Biochemist: The surface to be covered is a largely hydrophobic patch of helix and adjoining loops on a carrier domain-containing protein from Actinomycetes, and the design is a 94-residue minibinder.

The target sequence: MSNDVELEIMRYLESEFEDSGIDRCADIFALGYVNSLFALELVTFVERRFDITIGTDDLDLDNFRSVEAMARLVGTIRAAAGR

The starting binder: HRRRREEEEEARRRARRFRRRLLDAIDEYIRDNDLDEEERELFEEFRRAVERVPDRLLNLEEDEFLQVIEFLFGGPLPPEQLERIRKFVRRFLQ

In silico complex, binder last:
């Protein structure tokens, strides 16, 4: 279950946006929360917080569009690297 | 081990050189062209993003680097502004 990953991502976003209660499925690009500089910060945060490497094949807007999507990406990368 | 470390060090040096050349090219573009306010802000934002891209994402072939650009700007920017950055990058890589 990826609840801990979602919670950590959500806490990060709530701190950066000064907004509580961001829905886990909400499109953060459509809501206007993310510009190009913050997109890089998201990648860096996810890599460092969850100890993974995000490659160019993972750099797809759909993977970073919501808390749920980023958590799914983390789980996918961990499963591929866990061995 | 020692050879692998040396190759990784060289790759990072190439990435840092690539970044410096790209930043210089962006600065020259902004300085040498009569940009309106919108285009100037676009290229200044692009410059700031390039400063922050990790080294490992800067040591890429042309189509991979263009994919990084698509990720950074494909959501926030209208297609025509994205195309201005893409055209600049293609010219720079030629």
């Amino acid at each position: 279950m990826s609840n801990d990953v979602e919670l950590e991502i959500m806490r990060y976003l709530e701190s950066e946006f000064e907004d509580s209660g961001i829905d886990r499925c909400a499109d953060i690009f459509a809501l206007g929360y993310v510009n190009s500089l913050f997109a890089l910060e998201l990648v860096t945060f996810v890599e460092r917080r969850f100890d993974i490497t995000i490659g160019t094949d993972d750099l797809d807007l759909d993977n970073f569009r919501s808390v749920e999507a980023m958590a799914r990406l983390v789980g996918t990368i961990r499963a591929a690297a866990g061995r | 081990h020692r050879r692998r470390r040396e190759e990784e060090e060289e790759a990072r040096r190439r990435a840092r050189r690539f970044r410096r050349r790209l930043l210089d090219a962006i600065d020259e573009y902004i300085r040498d062209n009569d940009l309106d306010e919108e285009e100037r802000e676009l290229f200044e934002e692009f410059r700031r993003a390039v400063e922050r891209v990790p080294d490992r994402l800067l040591n890429l072939e042309e189509d991979e680097f263009l994919q990084v650009i698509e990720f950074l700007f494909g959501g926030p920017l209208p297609p025509e502004q994205l195309e201005r950055i893409r055209k600049f990058v293609r010219r720079f890589l030629q």

How do they meet?

Structural biologist: The binder's second helix faces the target's Ser36, Leu37 and Glu41, and the following loop reaches across Leu40 toward Glu47 and Leu59. From the third helix, binder Phe71 rests among target residues including Val43, Leu61 and Phe64. Every structure and outcome here is computed, with no assay behind it.

Biochemist: The starting design is the running best. Does the mutant with R52K and F71L make a better binder?

Structural biologist: No, it is predicted to be poorer, with no reliable docking. Binder Arg52 had a salt bridge to target Glu41, which lysine could keep. Leucine is smaller than Phe71 and may underfill its hydrophobic site, though the pair doesn't isolate that.

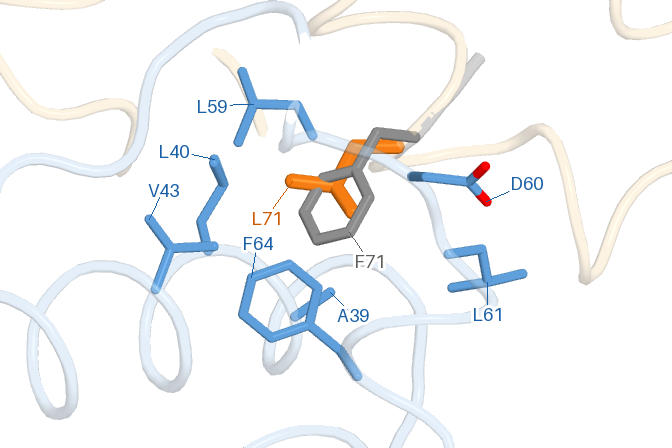
F71L beside target Val43, Leu59, Leu61 and Phe64, with the old side chain gray, the new one orange and target residues blue. Each close-up shows one of several predicted models, with close polar atoms joined by dashes; only those that persist from model to model count as bonds in the text.

Biochemist: Are R52K, L72V, G74S and P76A likely to strengthen binding?

Structural biologist: No, they are predicted to be about neutral. Binder Lys52 keeps the bridge to target Glu41, and Val72 still meets target Leu40. Ser74 stays marginal, while Ala76 touches target Ser36 instead of Asn35. Lysine's tolerance here points toward F71L as the earlier problem.

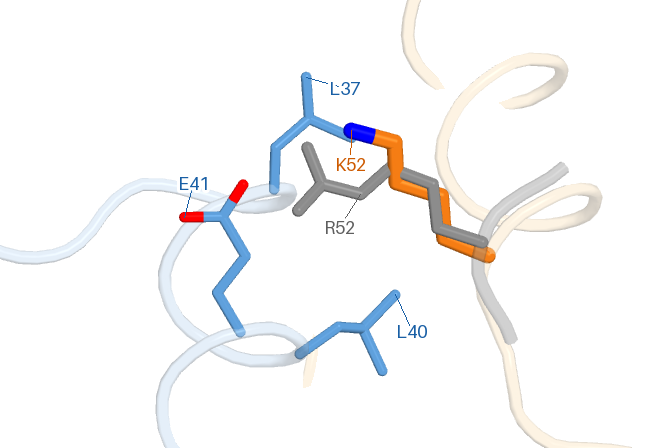
R52K with target Leu37, Leu40 and Glu41.

Biochemist: Could L57N, L72R and F73L cost the binder some grip?

Structural biologist: Yes, the predicted grip loosens greatly, and the binder finds no convincing position. Its Leu57, Leu72 and Phe73 lay against target Leu59, Leu40 and Ser36, respectively. Putting an amide and a charge against leucines plausibly spoils hydrophobic packing.

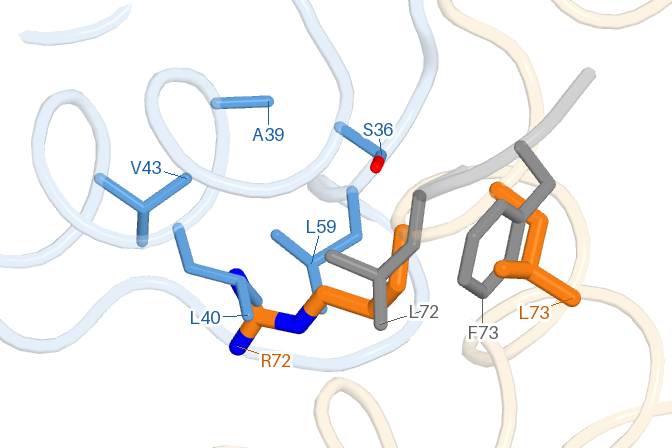
L72R and F73L near target Ser36, Leu40 and Leu59.

Biochemist: What are E45R, R48L and R52Y likely to do to binding?

Structural biologist: Diminish it, the prediction says, leaving the arrangement uncertain. Binder Glu45 hydrogen-bonded to target Ser36, Arg48 leaned on Leu37, and Arg52 paired with Glu41. Arginine is a poor substitute for a hydrogen-bond acceptor and tyrosine cannot form a salt bridge, so either might contribute.

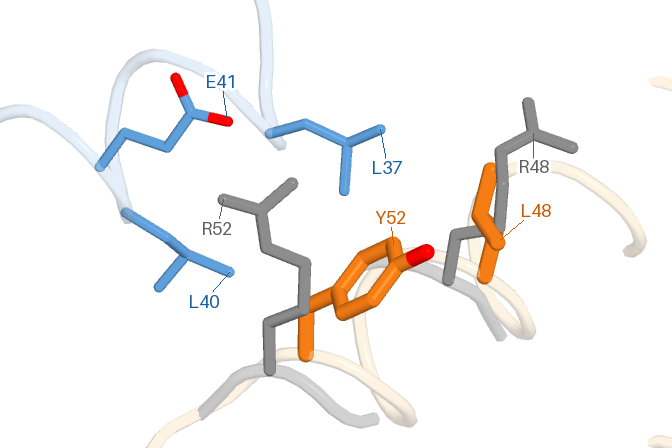
R52Y and R48L with target Leu37, Leu40 and Glu41.

Biochemist: Does G74S alone impair binding?

Structural biologist: No, predicted binding is left intact. Glycine and serine both only graze target Leu61, so a small side chain seems to make little difference at this edge.

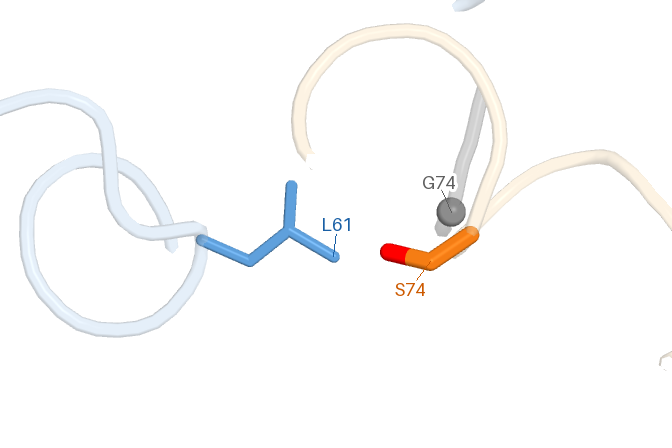
G74S beside target Leu61.

Biochemist: After E45K, Q67E and F71L, does the binder bind more or less avidly?

Structural biologist: Much less avidly, in the prediction, with no dependable docking. Binder Gln67 hydrogen-bonded to the backbone of target Thr56, and glutamate lacks its donor group. Lys45 replaces the acceptor facing target Ser36, and Phe71 shrinks again. Any of these could matter.

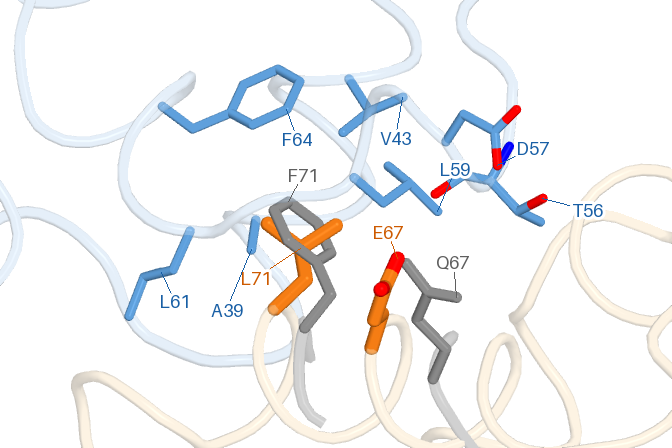
F71L and Q67E near target Val43, Thr56, Leu59 and Phe64.

Biochemist: Is the mutant with V53L and R56H a better binder than the running best?

Structural biologist: Yes, it is predicted to be better and becomes the running best. Binder Leu53 stays on target Leu40, perhaps covering it more fully than valine. His56 replaces arginine's salt bridge to target Glu47 with a hydrogen bond, keeping the contacts with Thr53 and the Ile54 backbone. Neither mutation can take sole credit.

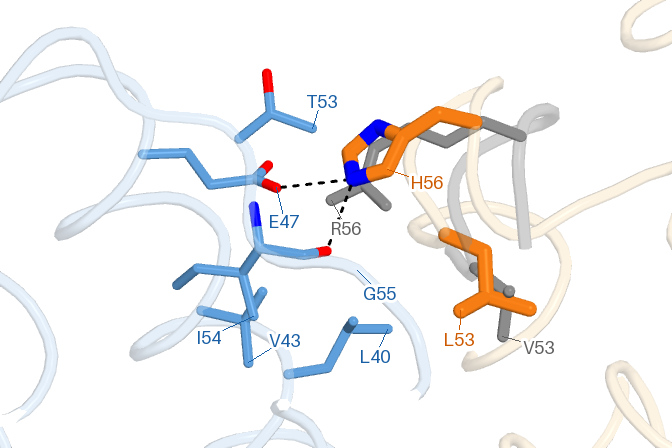
R56H and V53L with target Leu40, Glu47, Thr53 and Ile54.

Biochemist: Is R48E likely to strengthen binding?

Structural biologist: No, it is computed to be about neutral, so Arg48 stays. Both side chains lie against target Leu37, suggesting that their carbon stems matter more than their charge. Binder Glu45 loses its hydrogen bond to target Ser36 at no evident net cost.

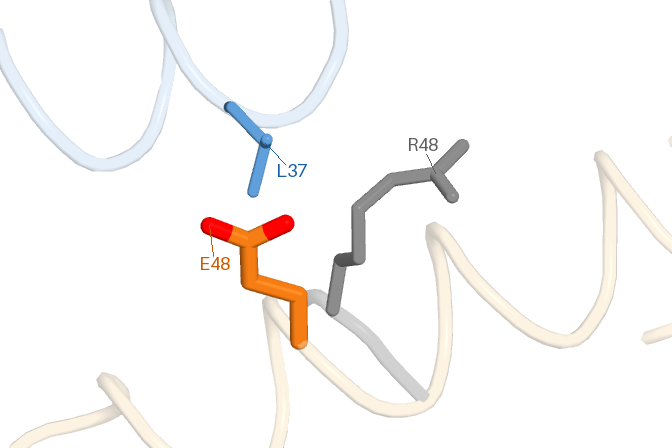
R48E beside target Leu37.

Biochemist: Could E45M, A49K, R52K and V68T cost some grip?

Structural biologist: Yes, the modelled grip loosens. Binder Met45 trades the hydrogen bond to target Ser36 for contact with Leu37, while Lys49 reaches Leu37 and the Ser36 backbone. Lys52 withdraws from target Leu40 and Glu41, and Thr68 puts a polar group against target Leu59. Binder Arg48 and Phe73 also lose contact, so the new interactions apparently don't compensate.

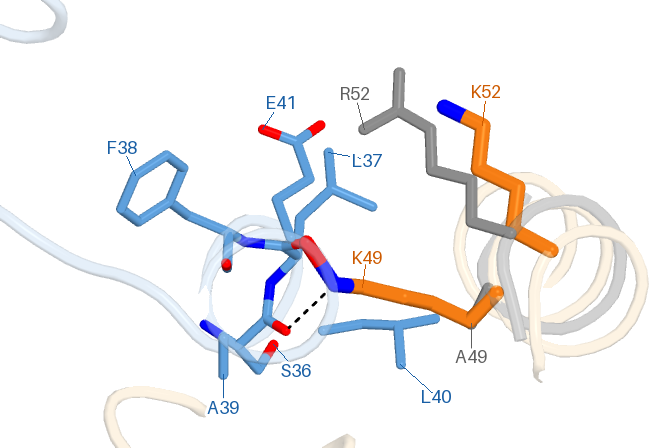
R52K and A49K near target Ser36, Leu37, Leu40 and Glu41.

Biochemist: What is L57Y likely to do to binding?

Structural biologist: Enhance it, by prediction, and Tyr57 joins the running best. Leucine met only target Leu59, whereas tyrosine also reaches Val43 and Thr56 and hydrogen-bonds to the Ile54 backbone, as binder His56 gives up that bond. A ring with a polar tip seems suited to a hydrophobic site bordered by exposed backbone.

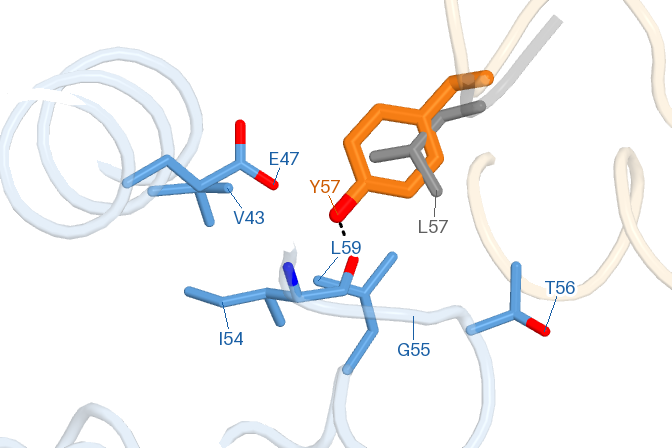
L57Y among target Val43, Ile54, Thr56 and Leu59.

Biochemist: Do A49D, H56E and F73L impair binding?

Structural biologist: Yes, predicted binding is badly impaired. Binder Glu56 puts a negative charge near target Glu47, where histidine made a hydrogen bond, so repulsion is a likely contributor. Binder Asp49 gains a hydrogen bond to target Ser36, but Leu73 scarcely reaches that serine, and Arg52 loses its bridge to target Glu41.

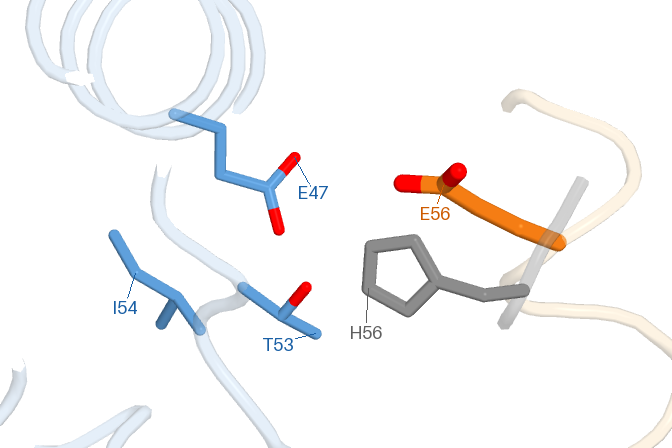
H56E with target Glu47, Thr53 and Ile54.

Biochemist: After E45H, R48H, L60I and L72H, is binding more or less avid?

Structural biologist: Far less avid, the prediction suggests. Binder His45 shifts from target Ser36 to Leu37, which His48 hardly reaches, and Ile60 loses an already faint contact with target Thr56. Binder His72 drops a backbone hydrogen bond to Ser36 and sets a polar ring against target Leu37 and Leu40, probably a worse match than leucine.

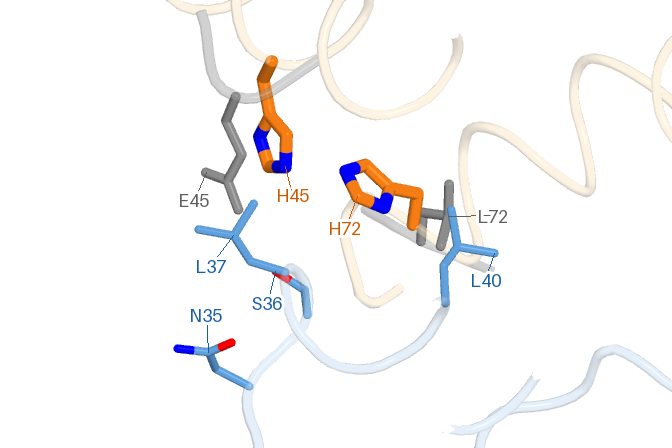
L72H and E45H near target Ser36, Leu37 and Leu40.

Biochemist: Do E45R, H56R, Y57L and F71E give a better binder than the running best?

Structural biologist: No, a far poorer one is predicted, without a trustworthy placement. Binder positions 56 and 57 revert to their starting residues, giving up tyrosine's reach, and Arg45 replaces the acceptor for target Ser36. Glu71 would put a carboxylate among target Val43, Leu61 and Phe64, beside Asp60, which looks especially costly.

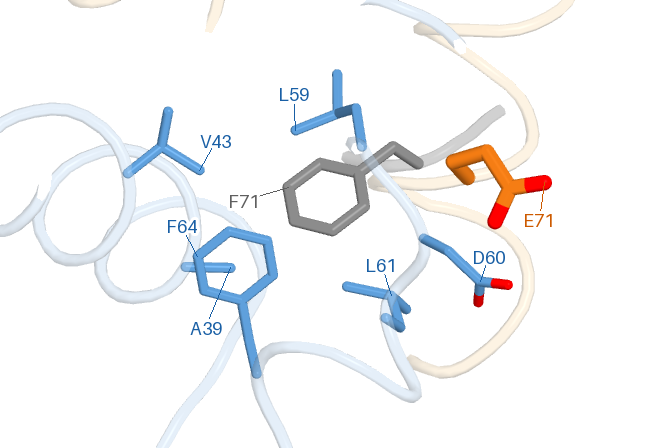
F71E among target Val43, Leu59, Asp60, Leu61 and Phe64.

Biochemist: Are E45M, R48V, Y57A and P76K likely to strengthen binding?

Structural biologist: No, they are predicted to weaken it greatly, and the docking is unresolved. Alanine cannot reproduce Tyr57's packing or its bond to the target's Ile54 backbone. Binder Met45 cannot replace glutamate's bond to target Ser36, and Val48 offers target Leu37 a shorter stem. Binder Pro76 made little contact.

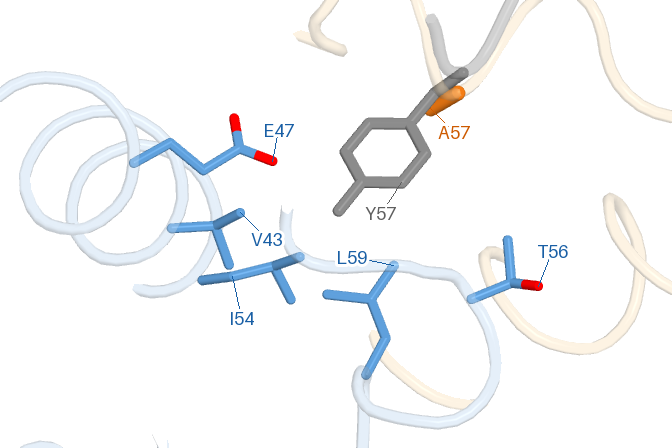
Y57A with target Val43, Ile54, Thr56 and Leu59.

Biochemist: Could E39D, R48E and A49V cost some grip?

Structural biologist: No, the predicted grip tightens, and all are carried forward. Binder Val49 rests on target Ser36 and Leu37, where alanine hardly reached the surface. That is the likeliest source, since R48E alone was neutral and Asp39 has no lasting target contact, but it isn't isolated. Binder Leu72 gains target Ala39, while Tyr57 and Phe71 shed some packing.

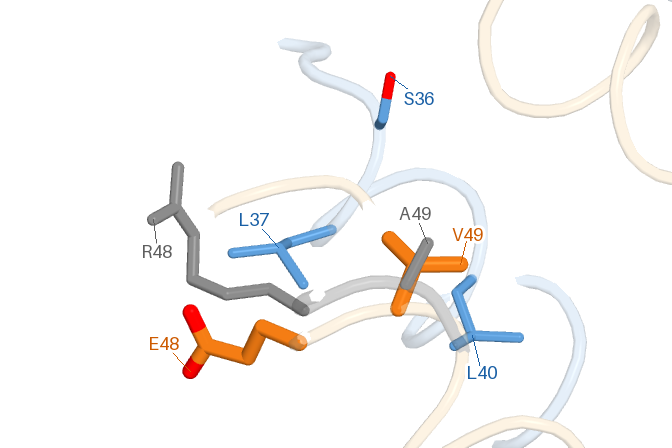
A49V and R48E with target Ser36, Leu37 and Leu40.

Biochemist: What are E45D, R52D, H56L and Y57W likely to do?

Structural biologist: Diminish predicted binding sharply. Binder Asp45 and Leu56 fall out of contact, the latter forfeiting the hydrogen bond to target Glu47, while Asp52 touches target Leu37. Binder Trp57 spreads over target Leu40, Val43 and Leu59 but loses the Ile54 backbone bond. Extra hydrophobic contact apparently cannot offset the losses.

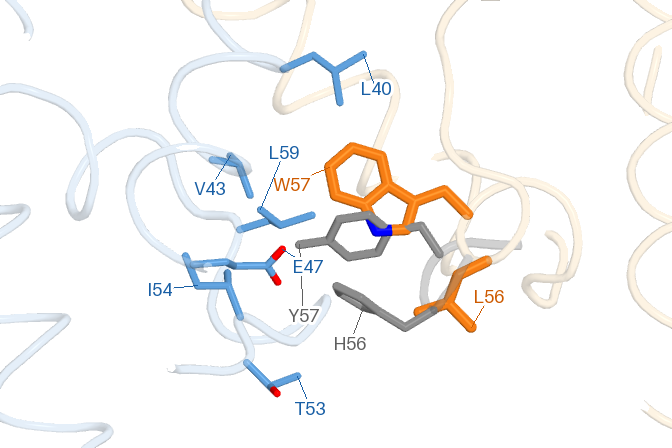
Y57W and H56L near target Leu40, Val43, Glu47, Ile54 and Leu59.

Biochemist: Do E61D, P76T, Q81L and L93M impair binding?

Structural biologist: No, they improve predicted binding and enter the running best. Binder Asp61, Leu81 and Met93 make no persistent target contact, and Thr76 only brushes the region where proline met target Asn35. Binder Glu45 regains its bond to target Ser36, but other contacts go. The contacts don't explain this gain.

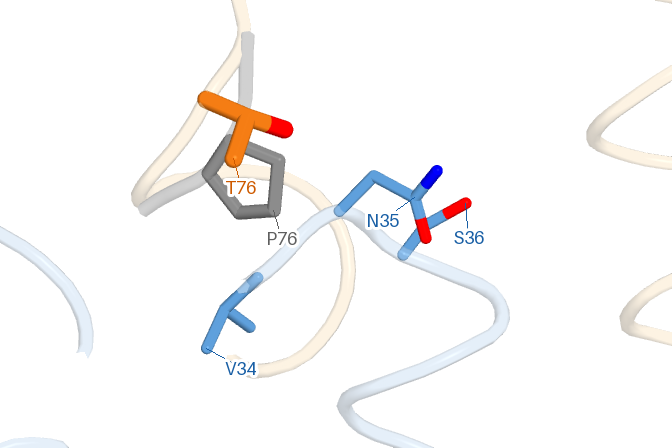
P76T beside target Val34, Asn35 and Ser36.

Biochemist: After F71R, does the binder bind more or less avidly?

Structural biologist: Less avidly, by prediction, so Phe71 stays. Arginine hydrogen-bonds to the backbone of target Thr56 and Leu59 and still touches Leu59, but abandons Val43, Asp60, Leu61 and Phe64. This single mutation suggests that polar bonds do not repay leaving the hydrophobic site unfilled.

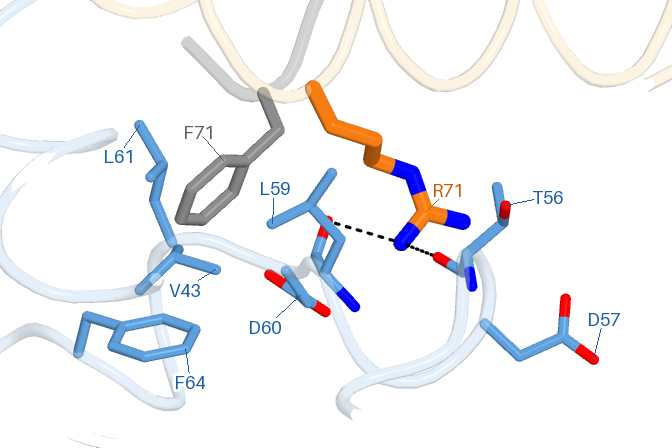
F71R with target Val43, Thr56, Leu59, Leu61 and Phe64.

Biochemist: Which design is best overall?

Structural biologist: The one carrying E39D, R48E, A49V, V53L, R56H, L57Y, E61D, P76T, Q81L and L93M. Its interface is confidently modelled, and it is predicted to bind far better than the start.

Its sequence: HRRRREEEEEARRRARRFRRRLLDAIDEYIRDNDLDEEDRELFEEFREVVERLPDHYLNLDEDEFLQVIEFLFGGTLPPELLERIRKFVRRFMQ

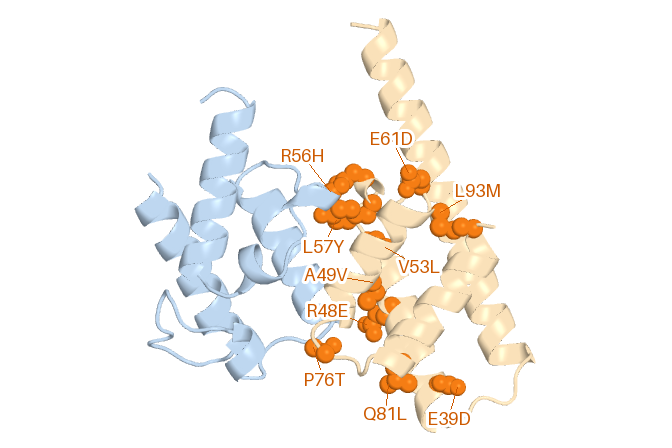
The final complex, with the target pale blue, the binder pale orange and side chains that differ from the start as orange spheres.

Biochemist: What does this target want from a binder?

Structural biologist: The predictions favor phenylalanine at binder position 71, against target Val43, Leu59, Leu61 and Phe64, and tyrosine at 57, combining packing with a bond to the target's Ile54 backbone. These have the support of single mutations. From combined mutations, they favor aliphatic side chains at binder 49, 53 and 72 over target Leu37 and Leu40, histidine at 56 facing target Glu47, and retaining Glu45 and Phe73 beside target Ser36. Binder 48 accepts arginine or glutamate, and 74 glycine or serine.

They argue against a smaller or charged residue at binder 71 and, less certainly, against an acid facing target Glu47 or polar replacements at binder 68 and 72, which cover the target's leucines.